# A nanobody against a Mariprofundus acetyltransferase

A tyrosine at the end of a helix marked the middle of the binding site on the target, a GNAT family acetyltransferase from Mariprofundus. Around it lay nonpolar side chains from neighbouring helices, several charged residues and the short loop that ended the chain. The binder was a nanobody of 113 residues. All structures and binding effects described here were predicted by computation, and none should be taken as an experimental result.

Target sequence: MEIIIEPLARKHNKRGFRCGNDQLNFYIGKIAAQHIKNGVYRIFVLAPKANPTVIIGYYSITTCDVRVESFQPSDRKKLPKSHPLPAGRLARLAVTTKHQGQDFGEKLLIHAMRNFLSAQEAVGMCALFVDAKDESAGNFYRKYGFIQSSDDPLQFYLPTATIRKALNPI

Starting nanobody: QVQLVESGGGLVQPGRSLRLSCAASGYTEDVFFYAWYRQAPGKQRELVASIFGSLFRNYADSVKGRFTISRDNGKNTVYLQMNSLKPEDTAVYYCNVGMQEYWGQGTQVTVSS

A model of the two together, with the target as the first chain:
Amino acid sequence: MEIIIEPLARKHNKRGFRCGNDQLNFYIGKIAAQHIKNGVYRIFVLAPKANPTVIIGYYSITTCDVRVESFQPSDRKKLPKSHPLPAGRLARLAVTTKHQGQDFGEKLLIHAMRNFLSAQEAVGMCALFVDAKDESAGNFYRKYGFIQSSDDPLQFYLPTATIRKALNPI
Amino acid sequence: QVQLVESGGGLVQPGRSLRLSCAASGYTEDVFFYAWYRQAPGKQRELVASIFGSLFRNYADSVKGRFTISRDNGKNTVYLQMNSLKPEDTAVYYCNVGMQEYWGQGTQVTVSS
């Protein structure tokens, strides 16, 4: 199936989205449009190119400040210790139950990582942080090298330099 | 300790194919990144192909359309299918796993009449 990933728009059928998590279903249907309007999140949708009104999956991304203590000790050595650190935040990633197990979560994650690298060229961000809704979601992120935060077991991160190497190896 | 074993190299005529393999062991977690590099005599080591996760691939311009990187699900093994080989592809080929600075002994590929 040929797909497209694009910003959430009015054409997308938000009411039909079911991923097996009520909070993620509610978010896309009831909250996402307000967050876009208020500039607090950007939201991207994976849809079939032949029928782009259908939402197969989505992610939400924004910025955040993190404490140096959120990083594992080995990652702190090169970071300022007395200031909040700028980062990207992948707050939500969901795929419909109908299309789970078909690598659409990976396609969304890679698109989010490329989007993060593009934004990082304009503003300082030292890592991409992700929120996992449960341990299963955490295991998904671990498959892509994401590291569990030292102060929140359901938060994971990947340093900007690691993302760059993964997507643009030299 | 992580160990990398490259295999599948050899001497072949131009236009033929080879398939390289790299088996990685000593990892306790899933491997998310594989790459193939090559080094010809007197030249710098250069990236040939990479794969991140299961879908995201990069290729050097000189090998696009001829080489394909792939990985085995459930095994820590990466492959490089090399089709339409040219004399310019002659090099020692190395794999890199997990973005670590480990280099194996490599496998020699020689393409000549």
């Amino acid at each position: 199936m040929e797909i497209i990933i694009e910003p959430l728009a009015r054409k997308h059928n938000k009411r039909g989205f079911r991923c097996g998590n009520d909070q993620l279903n509610f978010y896309i249907g009831k909250i996402a449009a307000q967050h876009i309007k208020n500039g607090v999140y950007r939201i991207f949708v994976l849809a079939p190119k032949a029928n782009p009104t259908v939402i197969i999956g989505y992610y939400s991304i924004t910025t955040c400040d993190v404490r140096v203590e959120s990083f594992q000790p080995s990652d702190r050595k090169k970071l300022p210790k007395s200031h909040p650190l700028p980062a990207g935040r992948l707050a939500r990633l969901a795929v419909t139950t109908k299309h789970q197990g078909q690598d659409f979560g990976e396609k969304l994650l890679i698109h989010a990582m490329r989007n993060f690298l593009s934004a990082q060229e304009a503003v300082g961000m030292c890592a991409l942080f992700v929120d996992a809704k449960d341990e299963s979601a955490g295991n998904f992120y671990r498959k892509y090298g994401f590291i569990q935060s030292s102060d929140d077991p359901l938060q994971f991160y990947l340093p900007t330099a690691t993302i760059r190497k993964a997507l643009n190896p030299i | 300790q992580v160990q990398l074993v490259e295999s599948g190299g050899g001497l072949v005529q131009p236009g033929r194919s080879l398939r390289l393999s790299c088996a990685a062991s000593g990892y306790t977690e899933d491997v998310f990144f594989y790459a193939w590099y090559r080094q010809a005599p007197g030249k710098q080591r250069e990236l040939v192909a990479s794969i991140f996760g299961s879908l995201f691939r990069n290729y050097a311009d000189s090998v696009k359309g001829r080489f394909t990187i792939s990985r085995d699900n459930g095994k820590n093994t990466v492959y490089l299918q090399m089709n339409s080989l040219k004399p310019e592809d002659t090099a020692v080929y190395y794999c890199n796993v997990g973005m670590q600075e480990y280099w194996g002994q490599g496998t020699q590929v020689t393409v000549s009449s």

Residues were numbered sequentially along each chain, without an antibody numbering scheme. In the starting model, the binder's CDR1 lay against the tyrosine, Tyr144, and its neighbours. CDR2 reached from the target helix bearing Glu106 and Ile110 to the one bearing Ala166 and Leu167. Met99 of CDR3 also touched the latter helix, while framework residues met the target's terminal Pro169 and Ile170.

Each mutant carried a single swap in the binder and was compared with the parent sequence, meaning the best design up to that point.

## CDR1 beside Lys143 and Tyr144

D30P was a probable improvement in modelled binding. The binder's Asp30 had rested against the target's Lys143, whereas proline only grazed it. Giving up an acid beside a lysine might seem costly, but no salt bridge had been modelled between them. Proline restricts the backbone and may have steadied CDR1 in a useful shape, although the contacts alone did not explain the gain. D30P became part of the parent sequence.

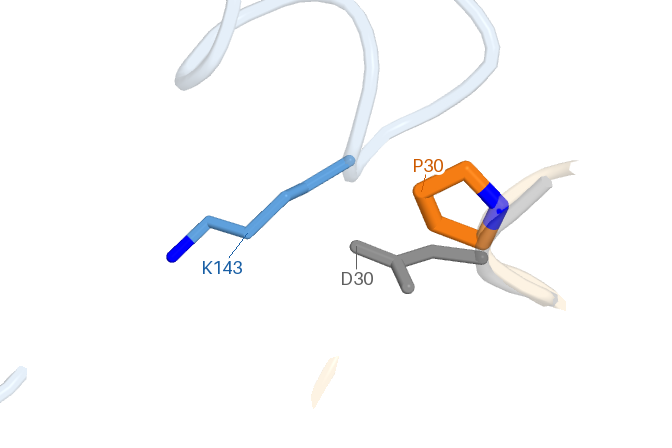
D30P beside the target's Lys143, with the old side chain in gray, the new one in orange and target residues in blue. Each close-up shows one of several predicted models, with close polar atoms joined by dashes; the description keeps to bonds found in a majority of the models.

Carrying F32K, the binder was predicted to bind far worse than the parent sequence. Its Phe32 had lain against the target's Tyr144 and Gly145, and with lysine there the nanobody could not be placed reliably. Glycine has no side chain, so it leaves backbone exposed for a flat ring to cover. A flexible, charged lysine was probably a poor substitute on such a surface, and Phe32 was retained.

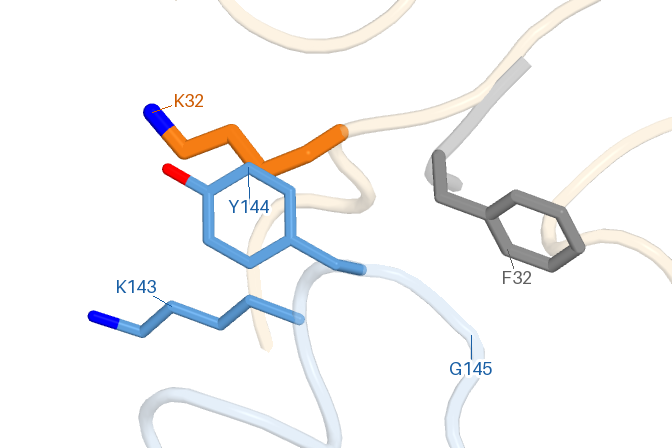
F32K with the target's Lys143, Tyr144 and Gly145.

## CDR2 and the target's C-terminal end

With F52L, the binder was expected to bind much less tightly. Its Phe52 had nestled among the target's Ile110, Met113, Tyr144, Ala166 and Leu167, a largely nonpolar patch formed where separate helices met. The leucine mutant gave no dependable model of the complex. Because leucine is also hydrophobic, the result suggested that the patch needed the size or flat shape of the ring as well. The swap was discarded.

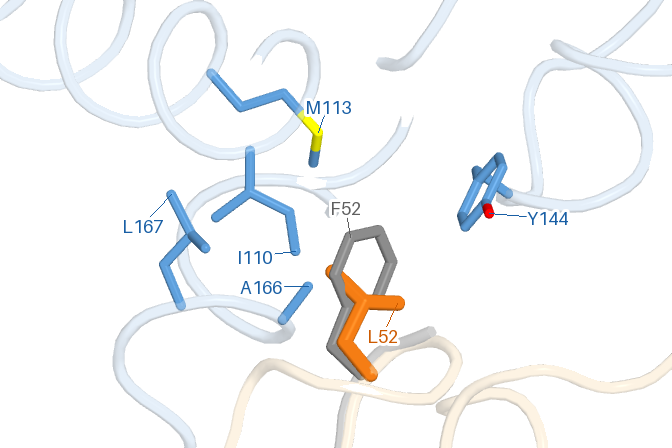
F52L among the target's Ile110, Met113, Tyr144, Ala166 and Leu167.

F52K was a probable impairment of predicted binding, and a large one. The contacts of the binder's Phe52 gave way to an uncertain arrangement of the two proteins. In the original position, lysine would have brought a positive charge among nonpolar side chains, where shedding its water would be costly. The parent sequence was unchanged.

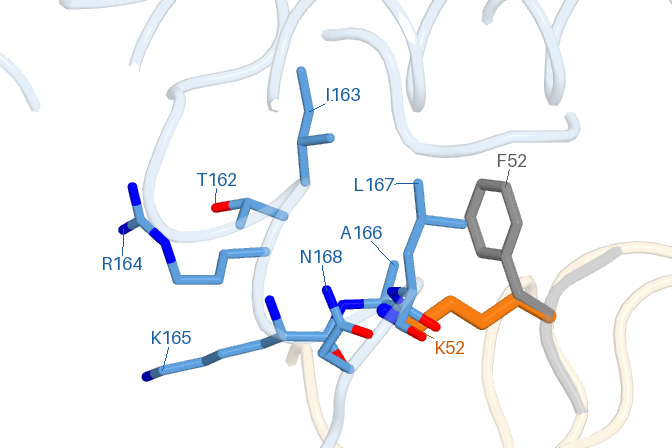
F52K, laid onto the earlier design's pose, with the target's residues from Thr162 to Asn168.

The mutant carrying N58P was also predicted to bind far worse than the parent sequence. The binder's Asn58 had formed a hydrogen bond to the backbone of the target's Leu167 and leaned on Pro169. Proline still touched Pro169 but could not make that bond, and the binder's Ser50 lost its own contact with Pro169. The missing bond was a plausible cause, though proline may also have distorted the strand at the end of CDR2. Asn58 stayed.

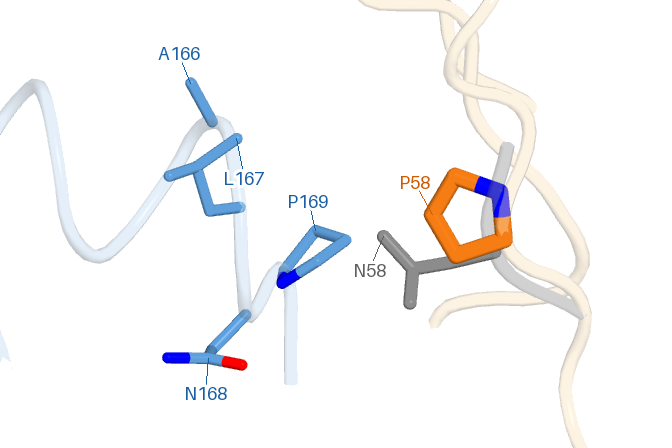
N58P beside the target's Ala166, Leu167, Asn168 and Pro169.

## CDR3 and the surroundings of Tyr144

With G98N, the binder was expected to bind more tightly. Neither glycine nor asparagine at this CDR3 position touched the target consistently, and the only change in contacts was that the binder's Phe33 parted from the target's Pro169. The contacts therefore did not account for the gain. One possibility was that replacing a flexible glycine steadied the loop next to the binder's Met99. The parent sequence became D30P/G98N.

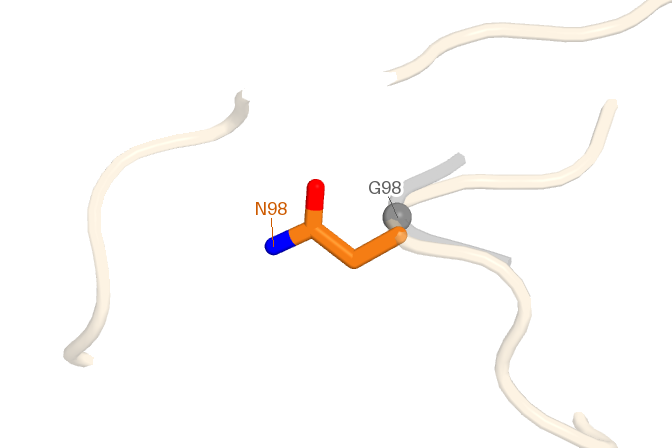
G98N, with no target residue close enough to be drawn.

In the new parent sequence, F52Q caused a large drop in predicted binding. No trustworthy complex emerged once the binder's Phe52 was taken from its place between the target's Met113, Tyr144 and Leu167. Glutamine is uncharged, so the result with lysine was unlikely to reflect charge alone. Its amide needs hydrogen-bond partners, which this patch probably supplied poorly, and it lacks the broad face of a ring. The swap was not kept.

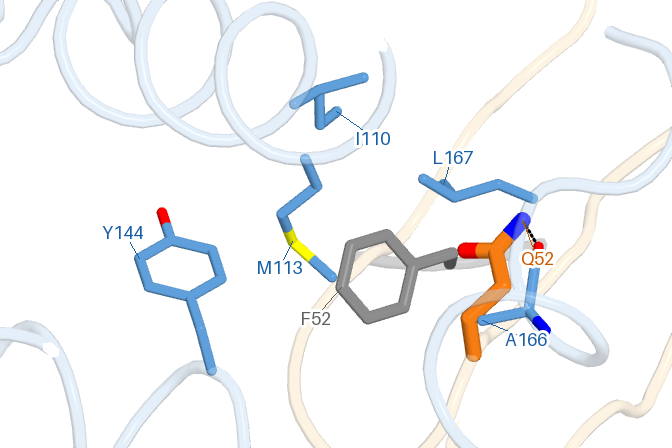
F52Q with the target's Ile110, Met113, Tyr144, Ala166 and Leu167.

Carrying F32K, this time alongside D30P/G98N, the binder was predicted to bind far worse than the parent sequence. Again its position on the target became uncertain without the ring that had covered Tyr144 and Gly145. The change in CDR3 had evidently not made up for the loss of this CDR1 contact, and phenylalanine remained.

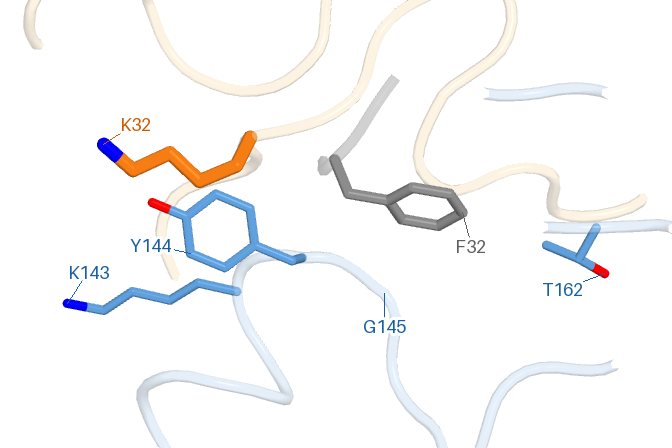
F32K in the D30P/G98N background, with the target's Lys143, Tyr144, Gly145 and Thr162.

With F52P, much weaker binding was expected, and the swap was dropped. The model no longer settled on a bound arrangement. Proline's small ring folds back onto its own backbone and could hardly have spanned the target's helices as the binder's Phe52 did, and it may also have bent CDR2. Leucine, lysine, glutamine and proline differ widely, so their shared outcome pointed to the loss of the aromatic ring as the likely common cause.

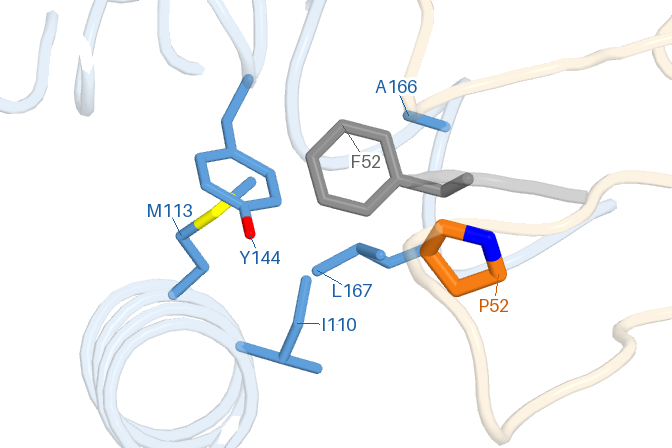
F52P among the target's Ile110, Met113, Tyr144, Ala166 and Leu167.

G53R probably impaired binding severely, according to the model. The binder's Gly53 had just brushed the target's Glu106 and Tyr144, and the arginine mutant had no well-defined position on the target. Arginine might in principle have paired with the glutamate, but there was perhaps no room for it so close to Tyr144. The CDR2 turn may also have needed backbone angles that glycine adopts most easily. Gly53 was retained.

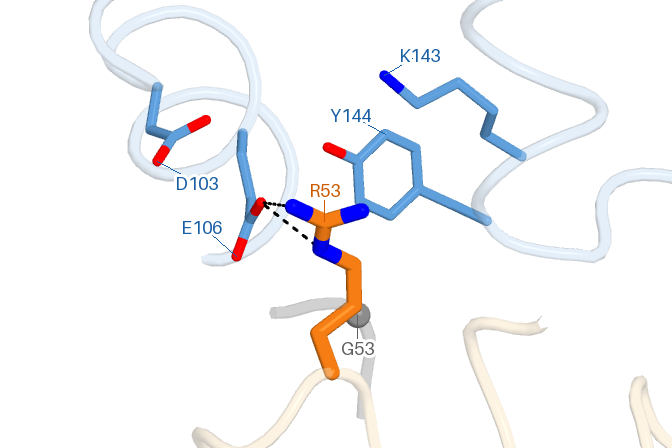
G53R near the target's Asp103, Glu106, Lys143 and Tyr144.

The binder carrying F32Q was predicted to bind far worse than the parent sequence, which stayed as it was. The packing of its Phe32 on the target's Tyr144 and Gly145 was replaced by no reliable interface. A neutral polar side chain thus served no better than a basic one, consistent with a need for nonpolar surface here.

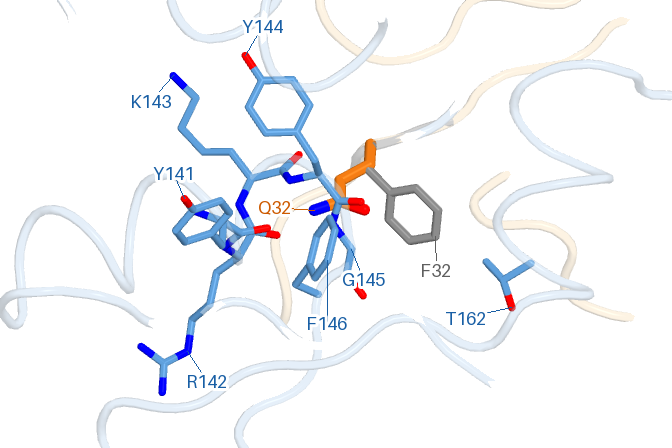
F32Q, laid onto the earlier design's pose, with the target's residues from Tyr141 to Phe146 and Thr162.

With F32D, the binder was likewise expected to bind much less tightly, and this swap too was set aside. The bound structure could not be predicted with confidence. Aspartate is short and strongly hydrated, ill suited to covering the target's Tyr144 and Gly145, and the nearby Arg142 and Lys143 apparently offered no compensation. Basic, neutral and acidic replacements had all fared poorly at binder position 32, although other nonpolar residues went untested.

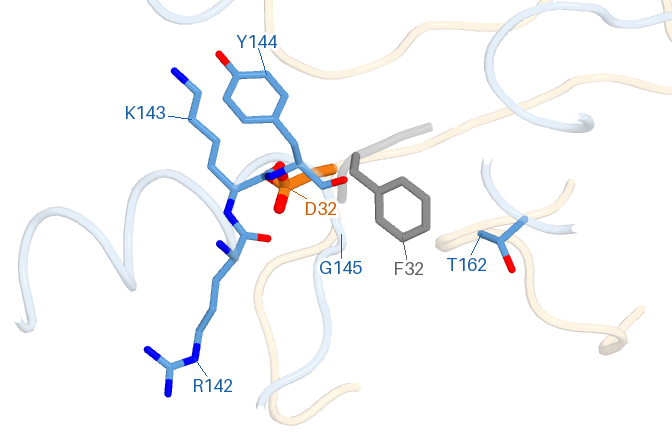
F32D with the target's Arg142, Lys143, Tyr144, Gly145 and Thr162.

## The flanks of the site

F56N probably made little difference to predicted binding. The binder's Phe56 had lain across the target's Ile110, Arg114 and Leu167. Asparagine gave up that packing and formed a hydrogen bond to Arg114 instead. The exchange appeared roughly even, as might happen where a nonpolar patch meets a charged rim, so this ring seemed dispensable. Without a gain, the swap was not carried forward.

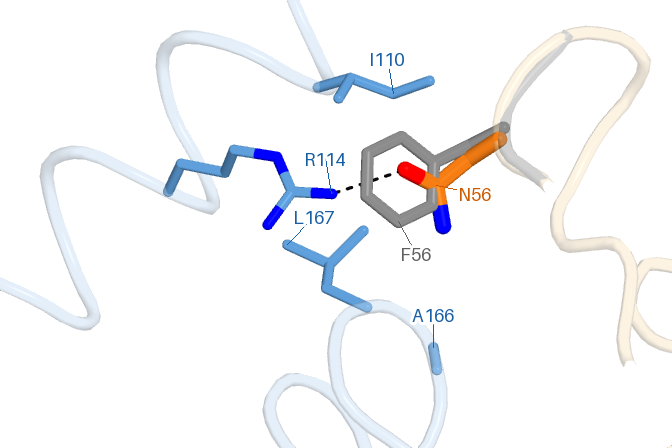
F56N beside the target's Ile110, Arg114, Ala166 and Leu167.

Carrying S54H, the binder was predicted to bind much like the parent sequence. Its Ser54 had formed hydrogen bonds to the target's Glu106 through both backbone and side chain, and histidine did the same. Either side chain can donate a hydrogen bond to a carboxylate, and the larger one seemed to add nothing. Serine stayed.

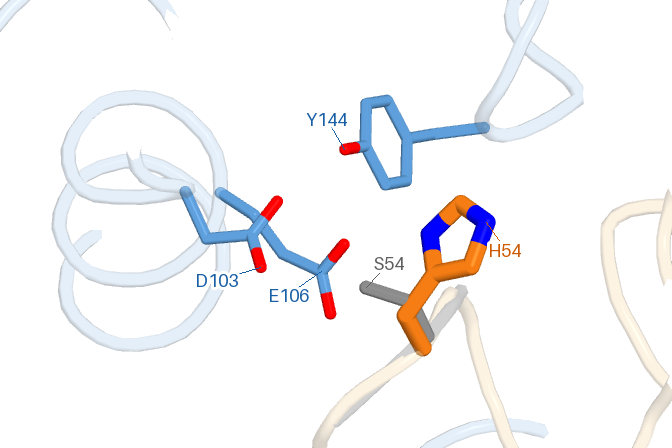
S54H with the target's Asp103, Glu106 and Tyr144.

With F56V, the binder was expected to bind more tightly. Valine kept the contacts with the target's Ile110 and Leu167 but no longer reached Arg114. The neighbouring binder residues also rearranged, with Leu55 gaining a contact to Ile110 and Phe52 losing one. A compact, branched side chain may have let CDR2 settle better against the helix. Small size alone seemed insufficient, since asparagine had brought no gain and had not preserved the nonpolar packing. The parent sequence became D30P/G98N/F56V.

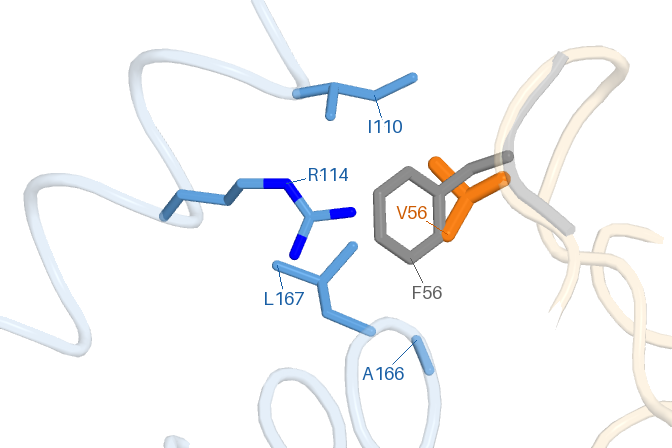
F56V beside the target's Ile110, Arg114, Ala166 and Leu167.

V31Y left predicted binding about the same. The binder's Val31 had made only glancing contact with the target's Lys143, and tyrosine made no lasting contact at all. The added ring presumably found no target surface to cover, unlike the binder's Phe32 next door. Valine was retained.

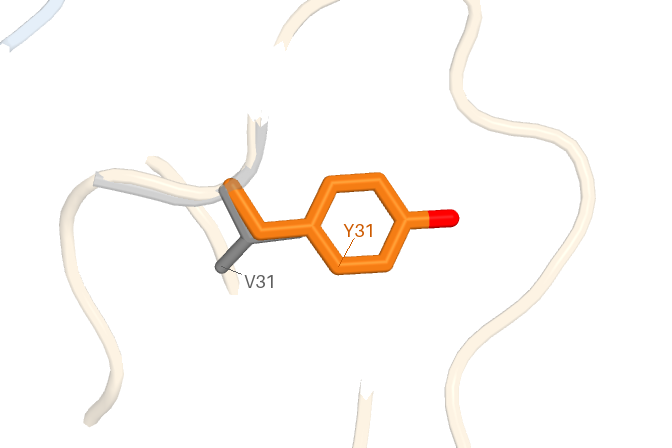
V31Y, with no target residue close enough to be drawn.

## The assembled interface

The best design overall was D30P/F56V/G98N. It was predicted to bind far better than the starting nanobody, and its interface was modelled with confidence.

Final nanobody: QVQLVESGGGLVQPGRSLRLSCAASGYTEPVFFYAWYRQAPGKQRELVASIFGSLVRNYADSVKGRFTISRDNGKNTVYLQMNSLKPEDTAVYYCNVNMQEYWGQGTQVTVSS

In this model, the binder's Pro30 rested against the target's Lys143. The framework residue Leu47 covered the target's Pro169 and Ile170, while the starting contacts of the binder's Tyr37 and Ser50 with that tail were absent.

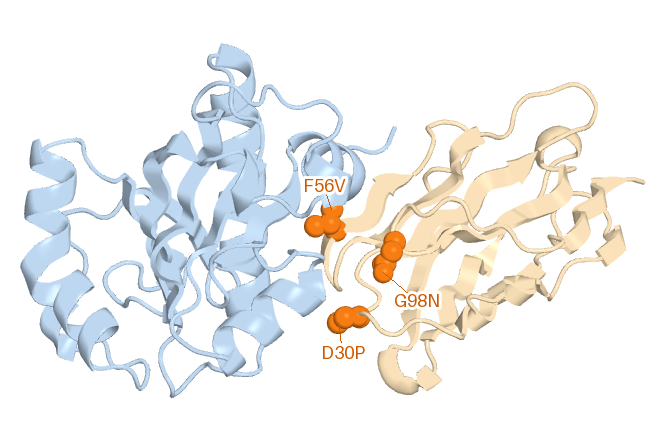
The whole final complex, with the target in pale blue, the binder in pale orange and the side chains changed from the start as orange spheres.

## What the target wanted from a binder

The predictions favored phenylalanine at two binder positions: 32, over the target's Tyr144 and Gly145, and 52, among its Met113, Tyr144, Ala166 and Leu167. Polar or charged replacements were strongly disfavored at both, as were leucine and proline at 52.

Around these rings, they favored a compact nonpolar residue at binder position 56 against the target's Ile110 and Leu167, and asparagine at 58 to bond with the backbone of Leu167. Serine and histidine served equally at 54 as partners for the target's Glu106. The binder's Phe33, Leu47, Leu55 and Met99 supplied further packing, but were never varied.

At the margins, the predictions favored proline at binder position 30 and asparagine at 98, possibly through their effects on loop shape. They argued against arginine in place of Gly53 and against proline at 58, and they gave no reward for extra bulk at 31.